# Changing a minibinder against a DDE-type integrase

The target is a DDE-type integrase/transposase/recombinase from *Brachyspira pilosicoli*, possibly a single domain of it.

Target sequence: MENTLKTLKKQEKKVQIDTKYAFFGEIRYYQITAVDLATRMTFRYLYNEKTPDNIIDFIHRMLDYFPFRVHCLQSDNGTEFTYRKHSFDTQHPLDIFCKKNYIKRVYSPVASPWYNGVVESTHNRDQKEFYDFCTQELTLEKANKKLQKYNHFWN

Starting binder sequence: EEEYLKSKISYLYEIASEIRKRLFKLILQGKTGSPEYQRLNRRIFRVRFERRKYQYRYLQLIKRKQ

The predicted pose of the binder on its target:
């Protein structure tokens, strides 16, 4: 079929997600970060906890933020993202969400720390360029407003 | 042309934001398996699909100006 260009083999957009401790003075939050590997576009949001519900909320916000379809979501095997490497009887809500919405899940190999290198590098930059200057304790809402200005500037 | 695309994109973001707020309430209530959640989830994905079509057009327009 020589019309393969018309059916377009869309390169799957792979998005890496991970979390980072985020401090505003002495107050600790969790930043969830999504980085698109093809474009390096990044979305960040803060939460009090890394619950499965908060992960799903983050995914919805990320899908609203990115101007492209997310075909593939890569994470490590942490319990905030999946139960596949754990003895739980139930499937993680993120895995269920992705299956229902045709988003492929990819998991980092345990012994391959460079597999998440793009998001880790992003976290190092976030620390140096944003969090190192966050000495004032802020409520979650105010902290997120500040972080979203950083998201806009960076992208 | 450009203002039309901007207006359409902005409208679709607002719709998605309202749906996302409703979805989050259902998530907190443990109702992600409910028909209401499933209807809203299908709707927000459709809204995102439509938004991306206009965003692609807008980006192409901006690149031509360069």
């Amino acid at each position: 079929m020589e019309n393969t260009l018309k059916t377009l083999k869309k390169q799957e957009k792979k998005v890496q997600i991970d979390t980072k401790y985020a401090f505003f003075g002495e107050i600790r939050y969790y930043q969830i970060t999504a980085v698109d590997l093809a474009t390096r576009m990044t979305f960040r949001y803060l939460y009090n906890e890394k619950t499965p519900d908060n992960i799903i909320d983050f995914i919805h916000r990320m899908l609203d933020y990115f101007p492209f379809r997310v075909h593939c979501l890569q994470s490590d095997n942490g319990t905030e993202f999946t139960y596949r490497k754990h003895s739980f009887d139930t499937q993680h809500p993120l895995d269920i969400f992705c299956k229902k919405n045709y988003i492929k899940r990819v998991y980092s190999p345990v012994a391959s720390p460079w597999y998440n290198g793009v998001v880790e590098s992003t976290h190092n930059r976030d620390q140096k360029e944003f969090y190192d200057f966050c000495t004032q304790e802020l409520t979650l809402e105010k902290a997120n407003k500040k972080l979203q200005k950083y998201n806009h500037f960076w992208n | 042309e450009e203002e039309y695309l901007k207006s359409k994109i902005s409208y679709l973001y607002e719709i998605a934001s309202e749906i996302r707020k409703r979805l989050f309430k259902l998530i907190l209530q443990g109702k992600t398996g409910s028909p209401e959640y499933q209807r809203l989830n299908r709707r927000i994905f459709r809204v995102r699909f439509e938004r991306r079509k206009y965003q692609y057009r807008y980006l192409q327009l901006i690149k031509r100006k360069q």

All structures and outcomes here are computed predictions, likely but not verified by measurement.

## Mutant 1

Tyr13→His + Phe45→Met + Arg51→His ranks far lower than the starting design. In that design, Phe45 rests against target Leu63, Phe97 and Asn101, and Arg51 hydrogen-bonds to the backbone of target Leu63, Asp64 and Phe66. The mutant cannot be placed reliably, so its own contacts are unknown and the starting design remains the running best.

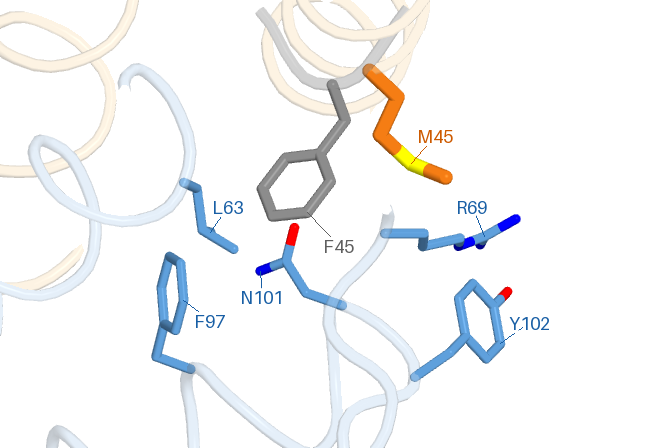
Phe45→Met near target Leu63, Phe97 and Asn101, with the old side chain gray, the new one orange and target residues blue. Here and below, any dashes link polar atoms that lie close in one sampled model; some don't hold up in repeat predictions, and the text doesn't count them.

## Mutant 2

With Tyr13→Asn + Ala16→Leu + Leu28→Ile + Arg51→Ala, computed binding goes down sharply. The first three binder positions only graze the target, while alanine cannot reproduce Arg51's side-chain hydrogen bonds. No dependable pose emerges to show which change matters.

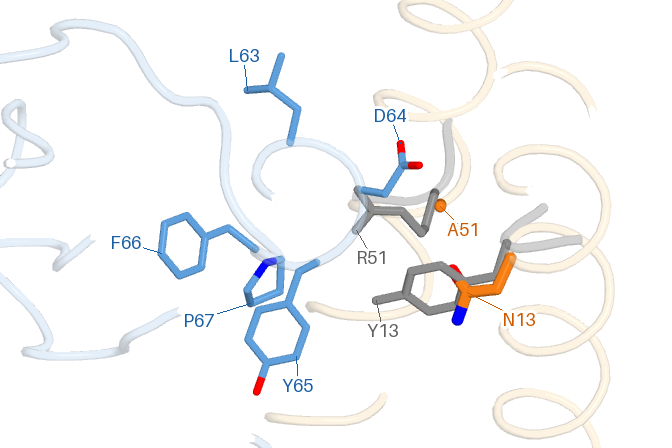
Arg51→Ala and Tyr13→Asn beside target Leu63 through Pro67.

## Mutant 3

Leu23→Arg + Ile44→Gly + Arg52→Ala + Gln55→His is predicted to be very harmful. Binder Arg52 normally lies along the target's Pro67–Arg69 loop, with Gln55 also against Pro67. Alanine offers less surface, and glycine may loosen the binder's second helix, but the complex is too uncertain to confirm either idea.

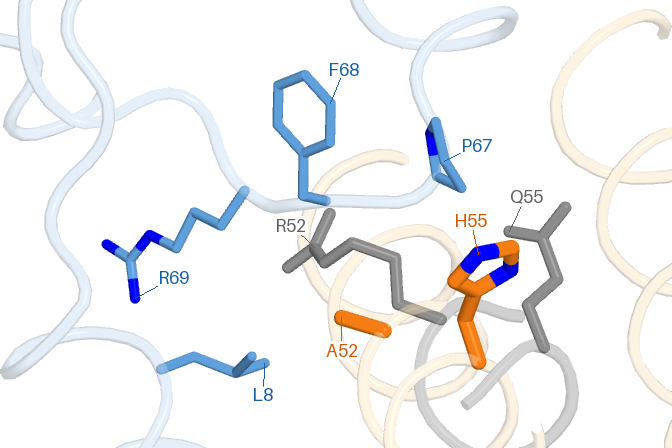
Arg52→Ala and Gln55→His near target Pro67, Phe68 and Arg69.

## Mutant 4

Leu23→Gln + Ile44→Val + Arg51→Glu is far less likely to bind, by the model. Binder Leu23 and Ile44 brush target His60. Glutamate at 51 would replace a hydrogen-bond donor with a negative charge near target Asp64, a plausible source of repulsion, although the mutant's position is unresolved.

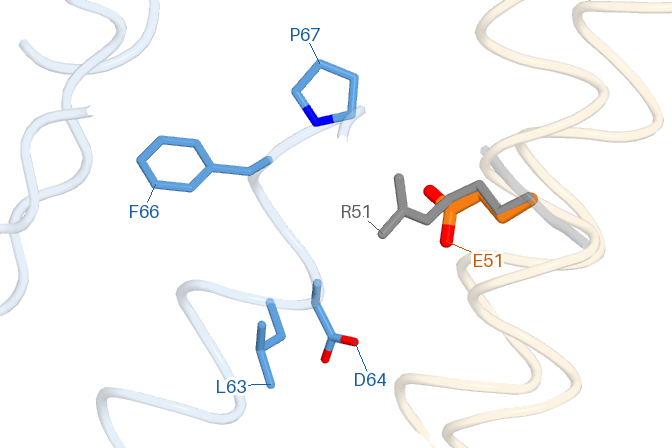
Arg51→Glu laid onto the earlier pose, near target Leu63, Asp64 and Phe66.

## Mutant 5

Ile27→Phe + Tyr37→Arg + Arg51→Tyr + Arg52→Lys ranks much lower and has no trustworthy pose. All the replaced residues touch the target: Ile27 meets its Asp53 and Ile56, Tyr37 hydrogen-bonds to its His60, and the arginines engage its Leu63–Arg69 stretch. Their effects cannot be separated.

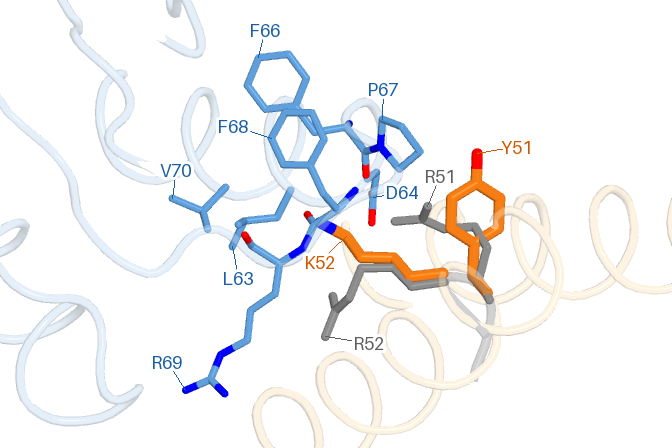
Arg51→Tyr and Arg52→Lys laid onto the earlier pose, near target Asp64, Phe66, Pro67 and Arg69.

## Mutant 6

With Ile27→Trp + Thr32→Tyr + Leu59→Ile, computed binding goes up sharply, and this becomes the running best. Where Ile27 met target Asp53 and Ile56, the broad tryptophan ring reaches Ile56, Pro93, Ile96 and Phe97. Binder loop position 32, previously unengaged, now sets tyrosine against target Ile96 and Lys100 and hydrogen-bonds to Lys100 through the backbone. Binder Ile59 makes no lasting contact.

The pose shifts: binder Leu23 gains target His60 and Phe24 gains target Asp53 and Ile56, while Phe45 leaves target Leu63 and Phe97. Covering a hydrophobic patch with aromatic rings probably explains the gain, though neither ring is tested alone.

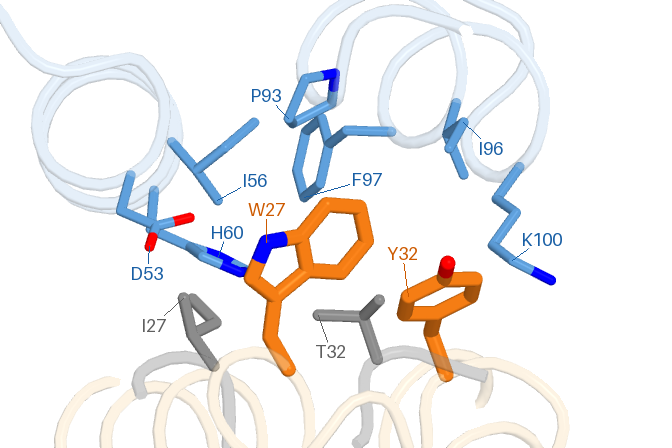
Ile27→Trp and Thr32→Tyr near target Ile56, Pro93, Ile96, Phe97 and Lys100.

## Mutant 7

Ala16→Leu + Arg20→Ser + Tyr32→Phe is predicted to be strongly harmful. Binder Arg20 lies against target His60 and Arg61 and forms a salt bridge with Asp64, for which serine has neither the reach nor the charge. With no reliable placement, the bulkier Leu16 and the hydroxyl lost at 32 remain suspects too.

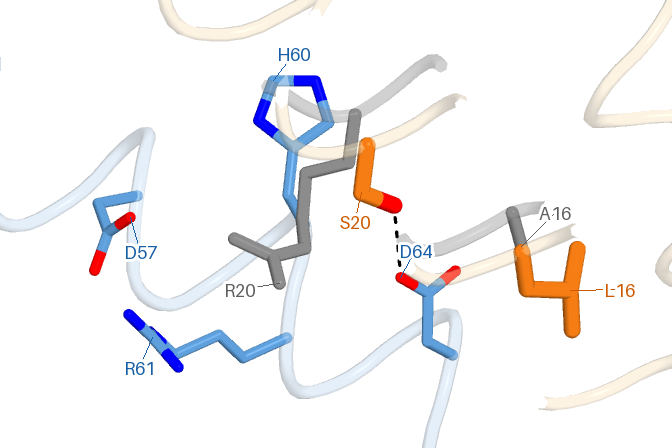
Arg20→Ser and Ala16→Leu near target Asp57, His60, Arg61 and Asp64.

## Mutant 8

By the model, Phe24→Tyr + Phe45→Trp + Arg51→Pro is much less likely to bind, and its pose is uncertain. Binder Phe24 sits against target Asp53, Ile56 and Asp57, and Phe45 against target Arg69. Larger rings might crowd these sites, while proline at 51 could distort the second helix.

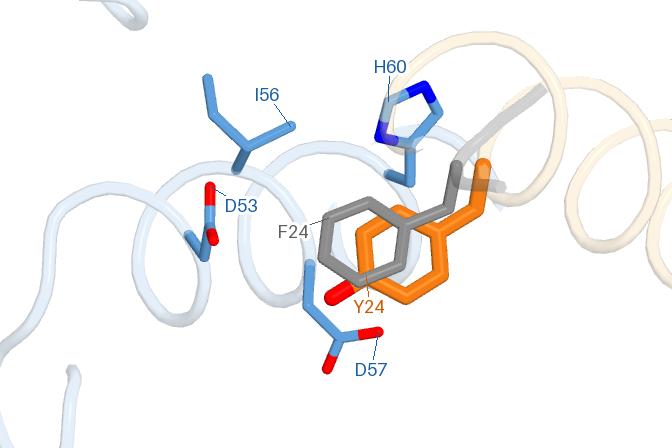
Phe24→Tyr near target Asp53, Ile56, Asp57 and His60.

## Mutant 9

Tyr32→Phe + Phe45→Asn + Arg48→Gln ranks far below the running best. Binder Arg48 hydrogen-bonds to both the backbone and side chain of target His60, leans on Leu63 and pairs with Asp64. Neutral glutamine cannot form that salt bridge, which may contribute, but no credible complex is available to check.

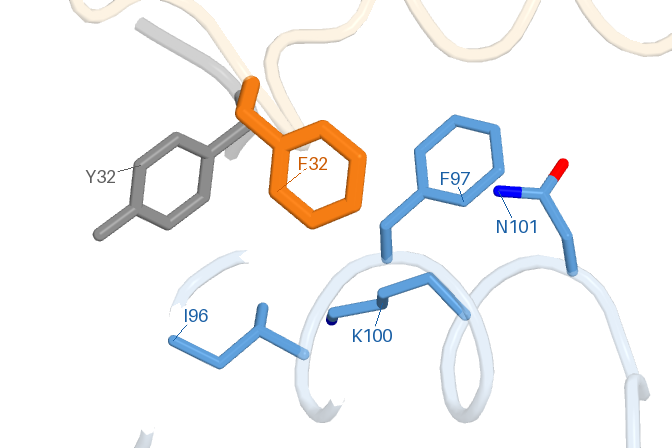
Tyr32→Phe near target Ile96, Phe97, Lys100 and Asn101.

## Mutant 10

Computed binding goes down steeply with Phe24→His + Arg48→Tyr, and no clear pose results. Histidine puts a more polar ring beside target Ile56. Tyrosine at 48 has bulk but lacks the flexible, positively charged tip that links target His60 and Asp64.

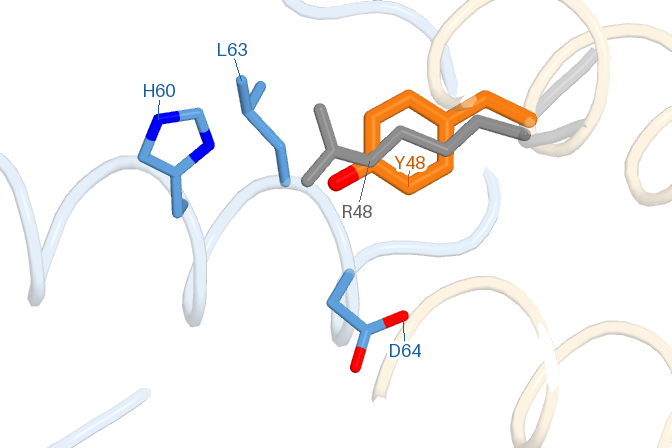
Arg48→Tyr near target His60, Leu63 and Asp64.

## Mutant 11

Asn41→Tyr + Arg48→Leu is predicted to be very harmful, leaving the binder without a settled position. Binder Asn41 had hydrogen-bonded to target Asn101, where tyrosine may fit poorly. Leucine at 48 could suit target Leu63, but its side chain offers no hydrogen bonds or charge.

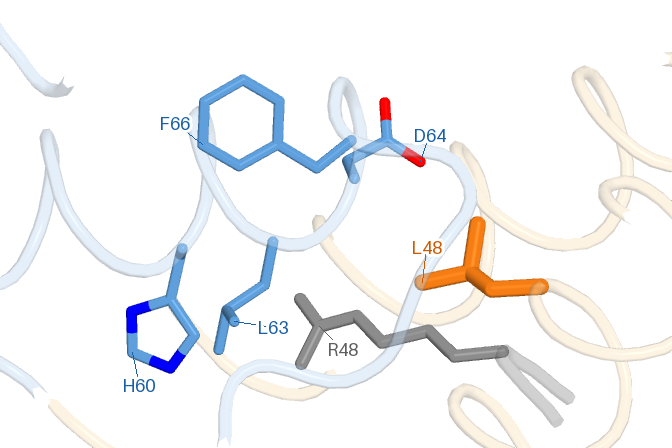
Arg48→Leu near target His60, Leu63, Asp64 and Phe66.

## Mutant 12

Tyr13→Trp + Arg48→Ile + Gln60→Asn ranks much lower, again with an unreliable pose. Binder Tyr13 only skims the target and binder Gln60 has no persistent contact, so suspicion falls on Arg48. Glutamine, tyrosine, leucine and isoleucine all lack its charge, although each is tried alongside other changes.

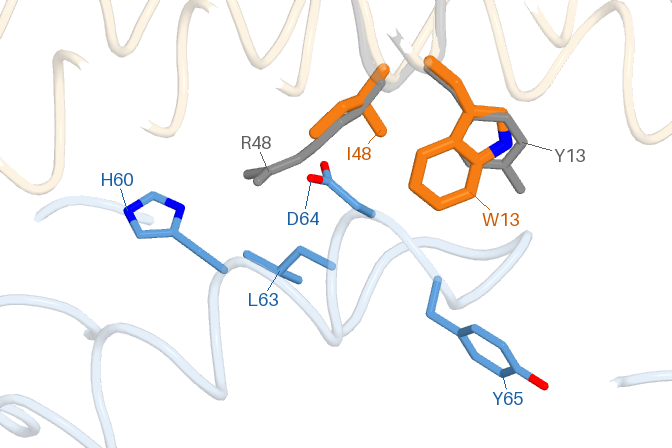
Arg48→Ile and Tyr13→Trp laid onto the earlier pose, near target His60, Leu63, Asp64 and Tyr65.

## Mutant 13

Tyr32→Gly + Gly33→Asp + Glu50→Ile is far less likely to bind, by the model. Gly32 gives up target Ile96 and the hydrogen bond to Lys100, which it now only grazes. Binder Asp33 forms a salt bridge with that lysine, and Ile50 stays clear of the target.

Binder Leu23, Phe24 and Trp27 also lose contact with target His60, Ile56 and Ile96, respectively. The new charge pair apparently cannot compensate for this looser packing.

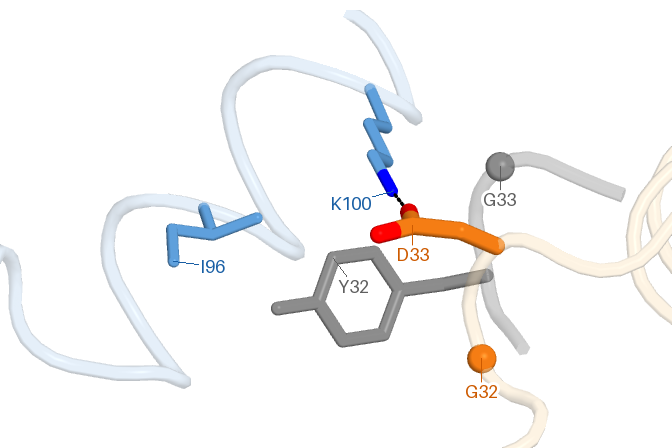
Tyr32→Gly and Gly33→Asp near target Ile96 and Lys100.

## Mutant 14

With Arg51→Glu + Tyr56→Asp, computed binding goes down heavily. Binder Tyr56 had rested on target Leu8, a poor partner for aspartate, and Glu51 again brings negative charge toward target Asp64. Both explanations are tentative because the mutant cannot be positioned with confidence.

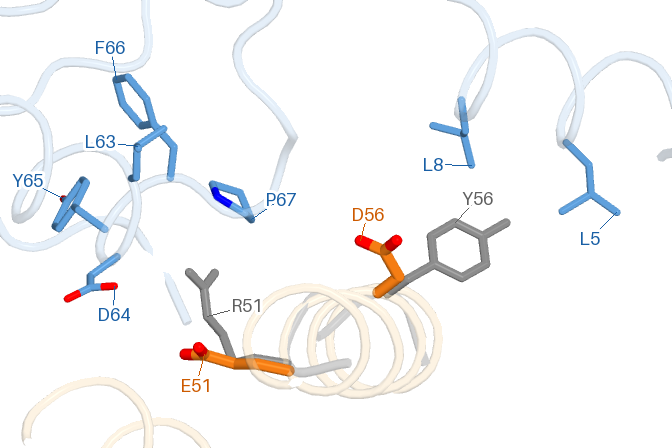
Arg51→Glu and Tyr56→Asp laid onto the earlier pose, near target Leu8, Asp64 and Phe66.

## Mutant 15

Tyr13→Ala + Leu28→Val + Gln38→Glu + Tyr56→Gln ranks higher and becomes the running best. Binder Glu38 forms a salt bridge with target Lys100, where glutamine had no steady partner. Position 56 trades contact with target Leu8 for a hydrogen bond to the backbone of Pro67. Binder Ala13 leaves the interface, and Val28 touches target Asp53 more lightly than leucine did.

Nearby, binder Ile59 gains target Pro67, while Arg52 regains target Arg69 but loses hydrogen bonds to the target backbone. The new polar contacts may help, but no single change can be credited.

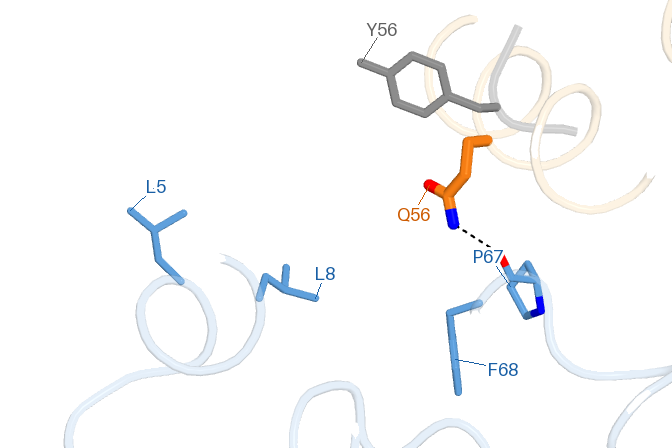
Tyr56→Gln near target Leu5, Leu8, Pro67 and Phe68.

## Mutant 16

Phe24→Met + Phe45→Met is predicted to be helpful, and both changes are carried forward. Met24 keeps target Ile56 and Asp57 and exchanges Asp53 for His60. Met45 settles against target Tyr102, whereas phenylalanine had only skimmed Arg69. Binder Trp27 gains a hydrogen bond to target Asp53, though Arg20 loses its salt bridge with target Asp64.

Flexible methionines may follow these surfaces better than rigid rings. Met45 also appeared in mutant 1, so a poor combination need not condemn each of its changes.

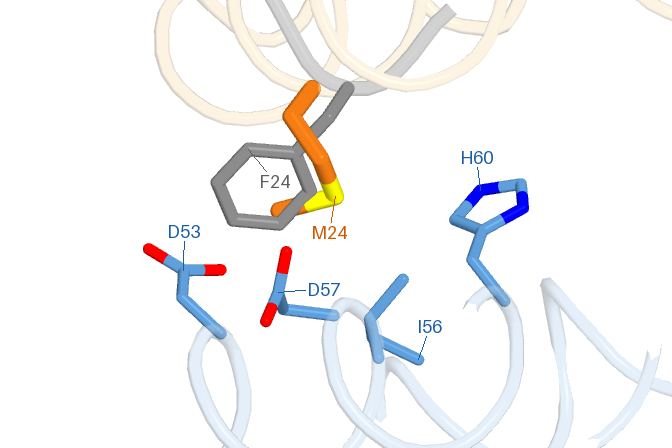
Phe24→Met near target Asp53, Ile56, Asp57 and His60.

## Mutant 17

Ile9→Phe + Leu23→Ala + Asn41→Glu + Gln55→Phe ranks far lower. There are new contacts: Phe9 reaches target Pro67, Phe55 adds target Trp154, and Glu41 keeps its bond to target Asn101 while meeting Phe97 and pairing with Lys100.

However, binder Ala23 no longer reaches target His60, and Trp27 loses target Ile96 and Phe97. As in mutant 13, packing at this patch seems to matter more than additions elsewhere.

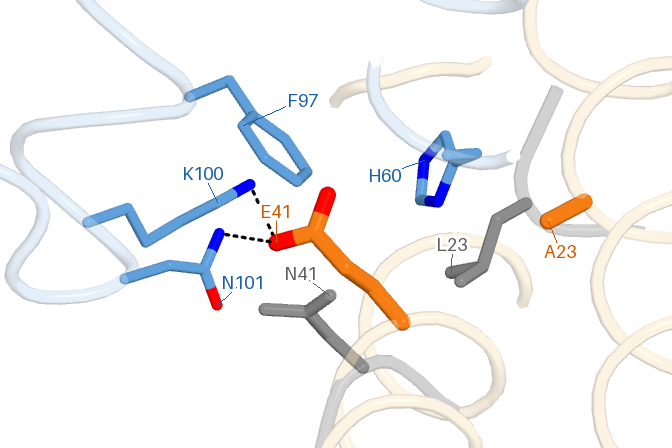
Asn41→Glu and Leu23→Ala near target His60, Phe97, Lys100 and Asn101.

## Mutant 18

Ala16→Met + Arg51→Asn is predicted to be harmless, ranking about level, and is not kept. Asn51 loses arginine's hydrogen bonds to the target backbone and only brushes target Asp64. Binder Met16 now lies firmly against that aspartate, and Gln55 bonds to the backbone of target Tyr65.

These gains may offset the loss. Arg51 is replaceable in this setting, so its absence may not fully explain the earlier drops.

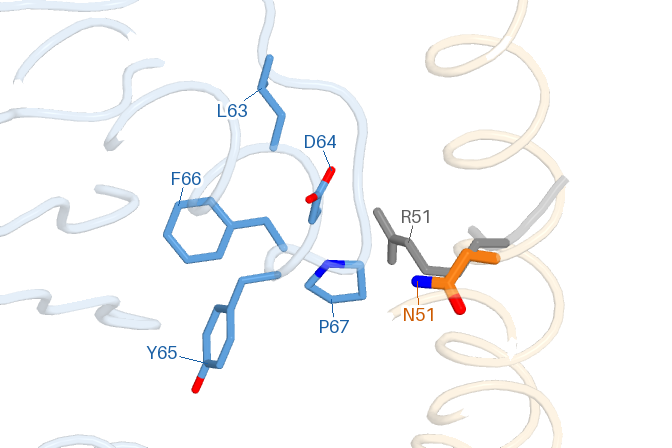
Arg51→Asn beside target Leu63 through Pro67.

## Mutant 19

Computed binding holds about steady with Tyr32→Val + Glu38→Phe, and the running best stays. Val32 still touches target Lys100 but loses Ile96 and the backbone hydrogen bond. Binder Phe38 gives up the salt bridge with target Lys100 and finds no new partner. The contacts do not explain why these losses cost so little, but neither Tyr32 nor Glu38 appears essential here.

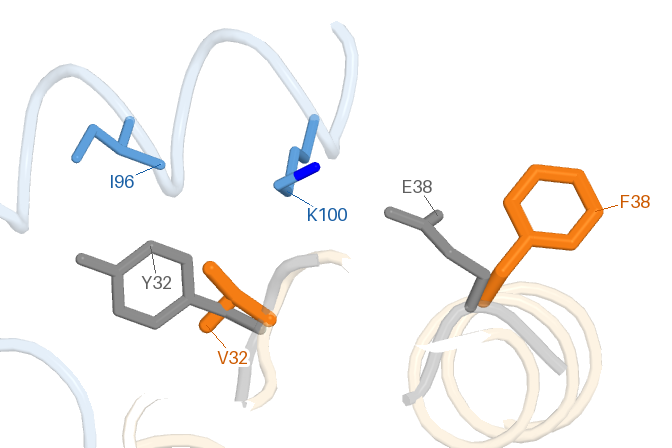
Tyr32→Val and Glu38→Phe near target Ile96 and Lys100.

## What the target wants from a binder

The best design overall is mutant 16, which also carries the changes of mutants 6 and 15. It ranks far higher than the start and has a confidently predicted interface.

Final binder sequence: EEEYLKSKISYLAEIASEIRKRLMKLWVQGKYGSPEYERLNRRIMRVRFERRKYQQRYIQLIKRKQ

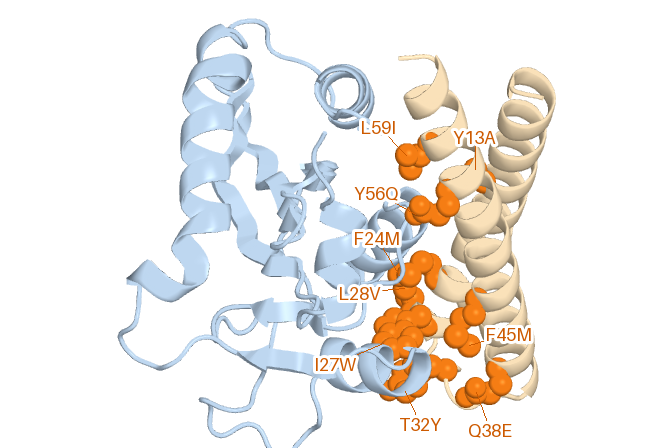
The whole final complex, with the target pale blue, the binder pale orange and side chains that differ from the start as orange spheres.

The predictions favor broad hydrophobic coverage of target Ile56, Pro93, Ile96 and Phe97, supplied by tryptophan at binder position 27, which also hydrogen-bonds to target Asp53. Leucine at 23 and methionine at 24 extend that coverage to target His60, and methionine at 45 suits target Tyr102. Position 32 can hold tyrosine or valine against target Lys100.

The target's acidic helix face favors arginines: binder Arg20 pairs with target Asp57, and Arg48 links target His60 and Asp64. Binder Asn41 supplies a hydrogen bond to target Asn101. Along the target's Pro67 loop, binder Arg52, Gln55 and Ile59 provide packing, and Gln56 bonds to the backbone. Binder Arg51 and Glu38 make polar contacts but appear more negotiable.

With the caution that every mutant combines several changes, the predictions argue against removing Arg48, placing glutamate or proline at 51, and putting glycine at 32 or within the second helix. They also disfavor gaining peripheral contacts at the cost of the packing around binder Leu23 and Trp27.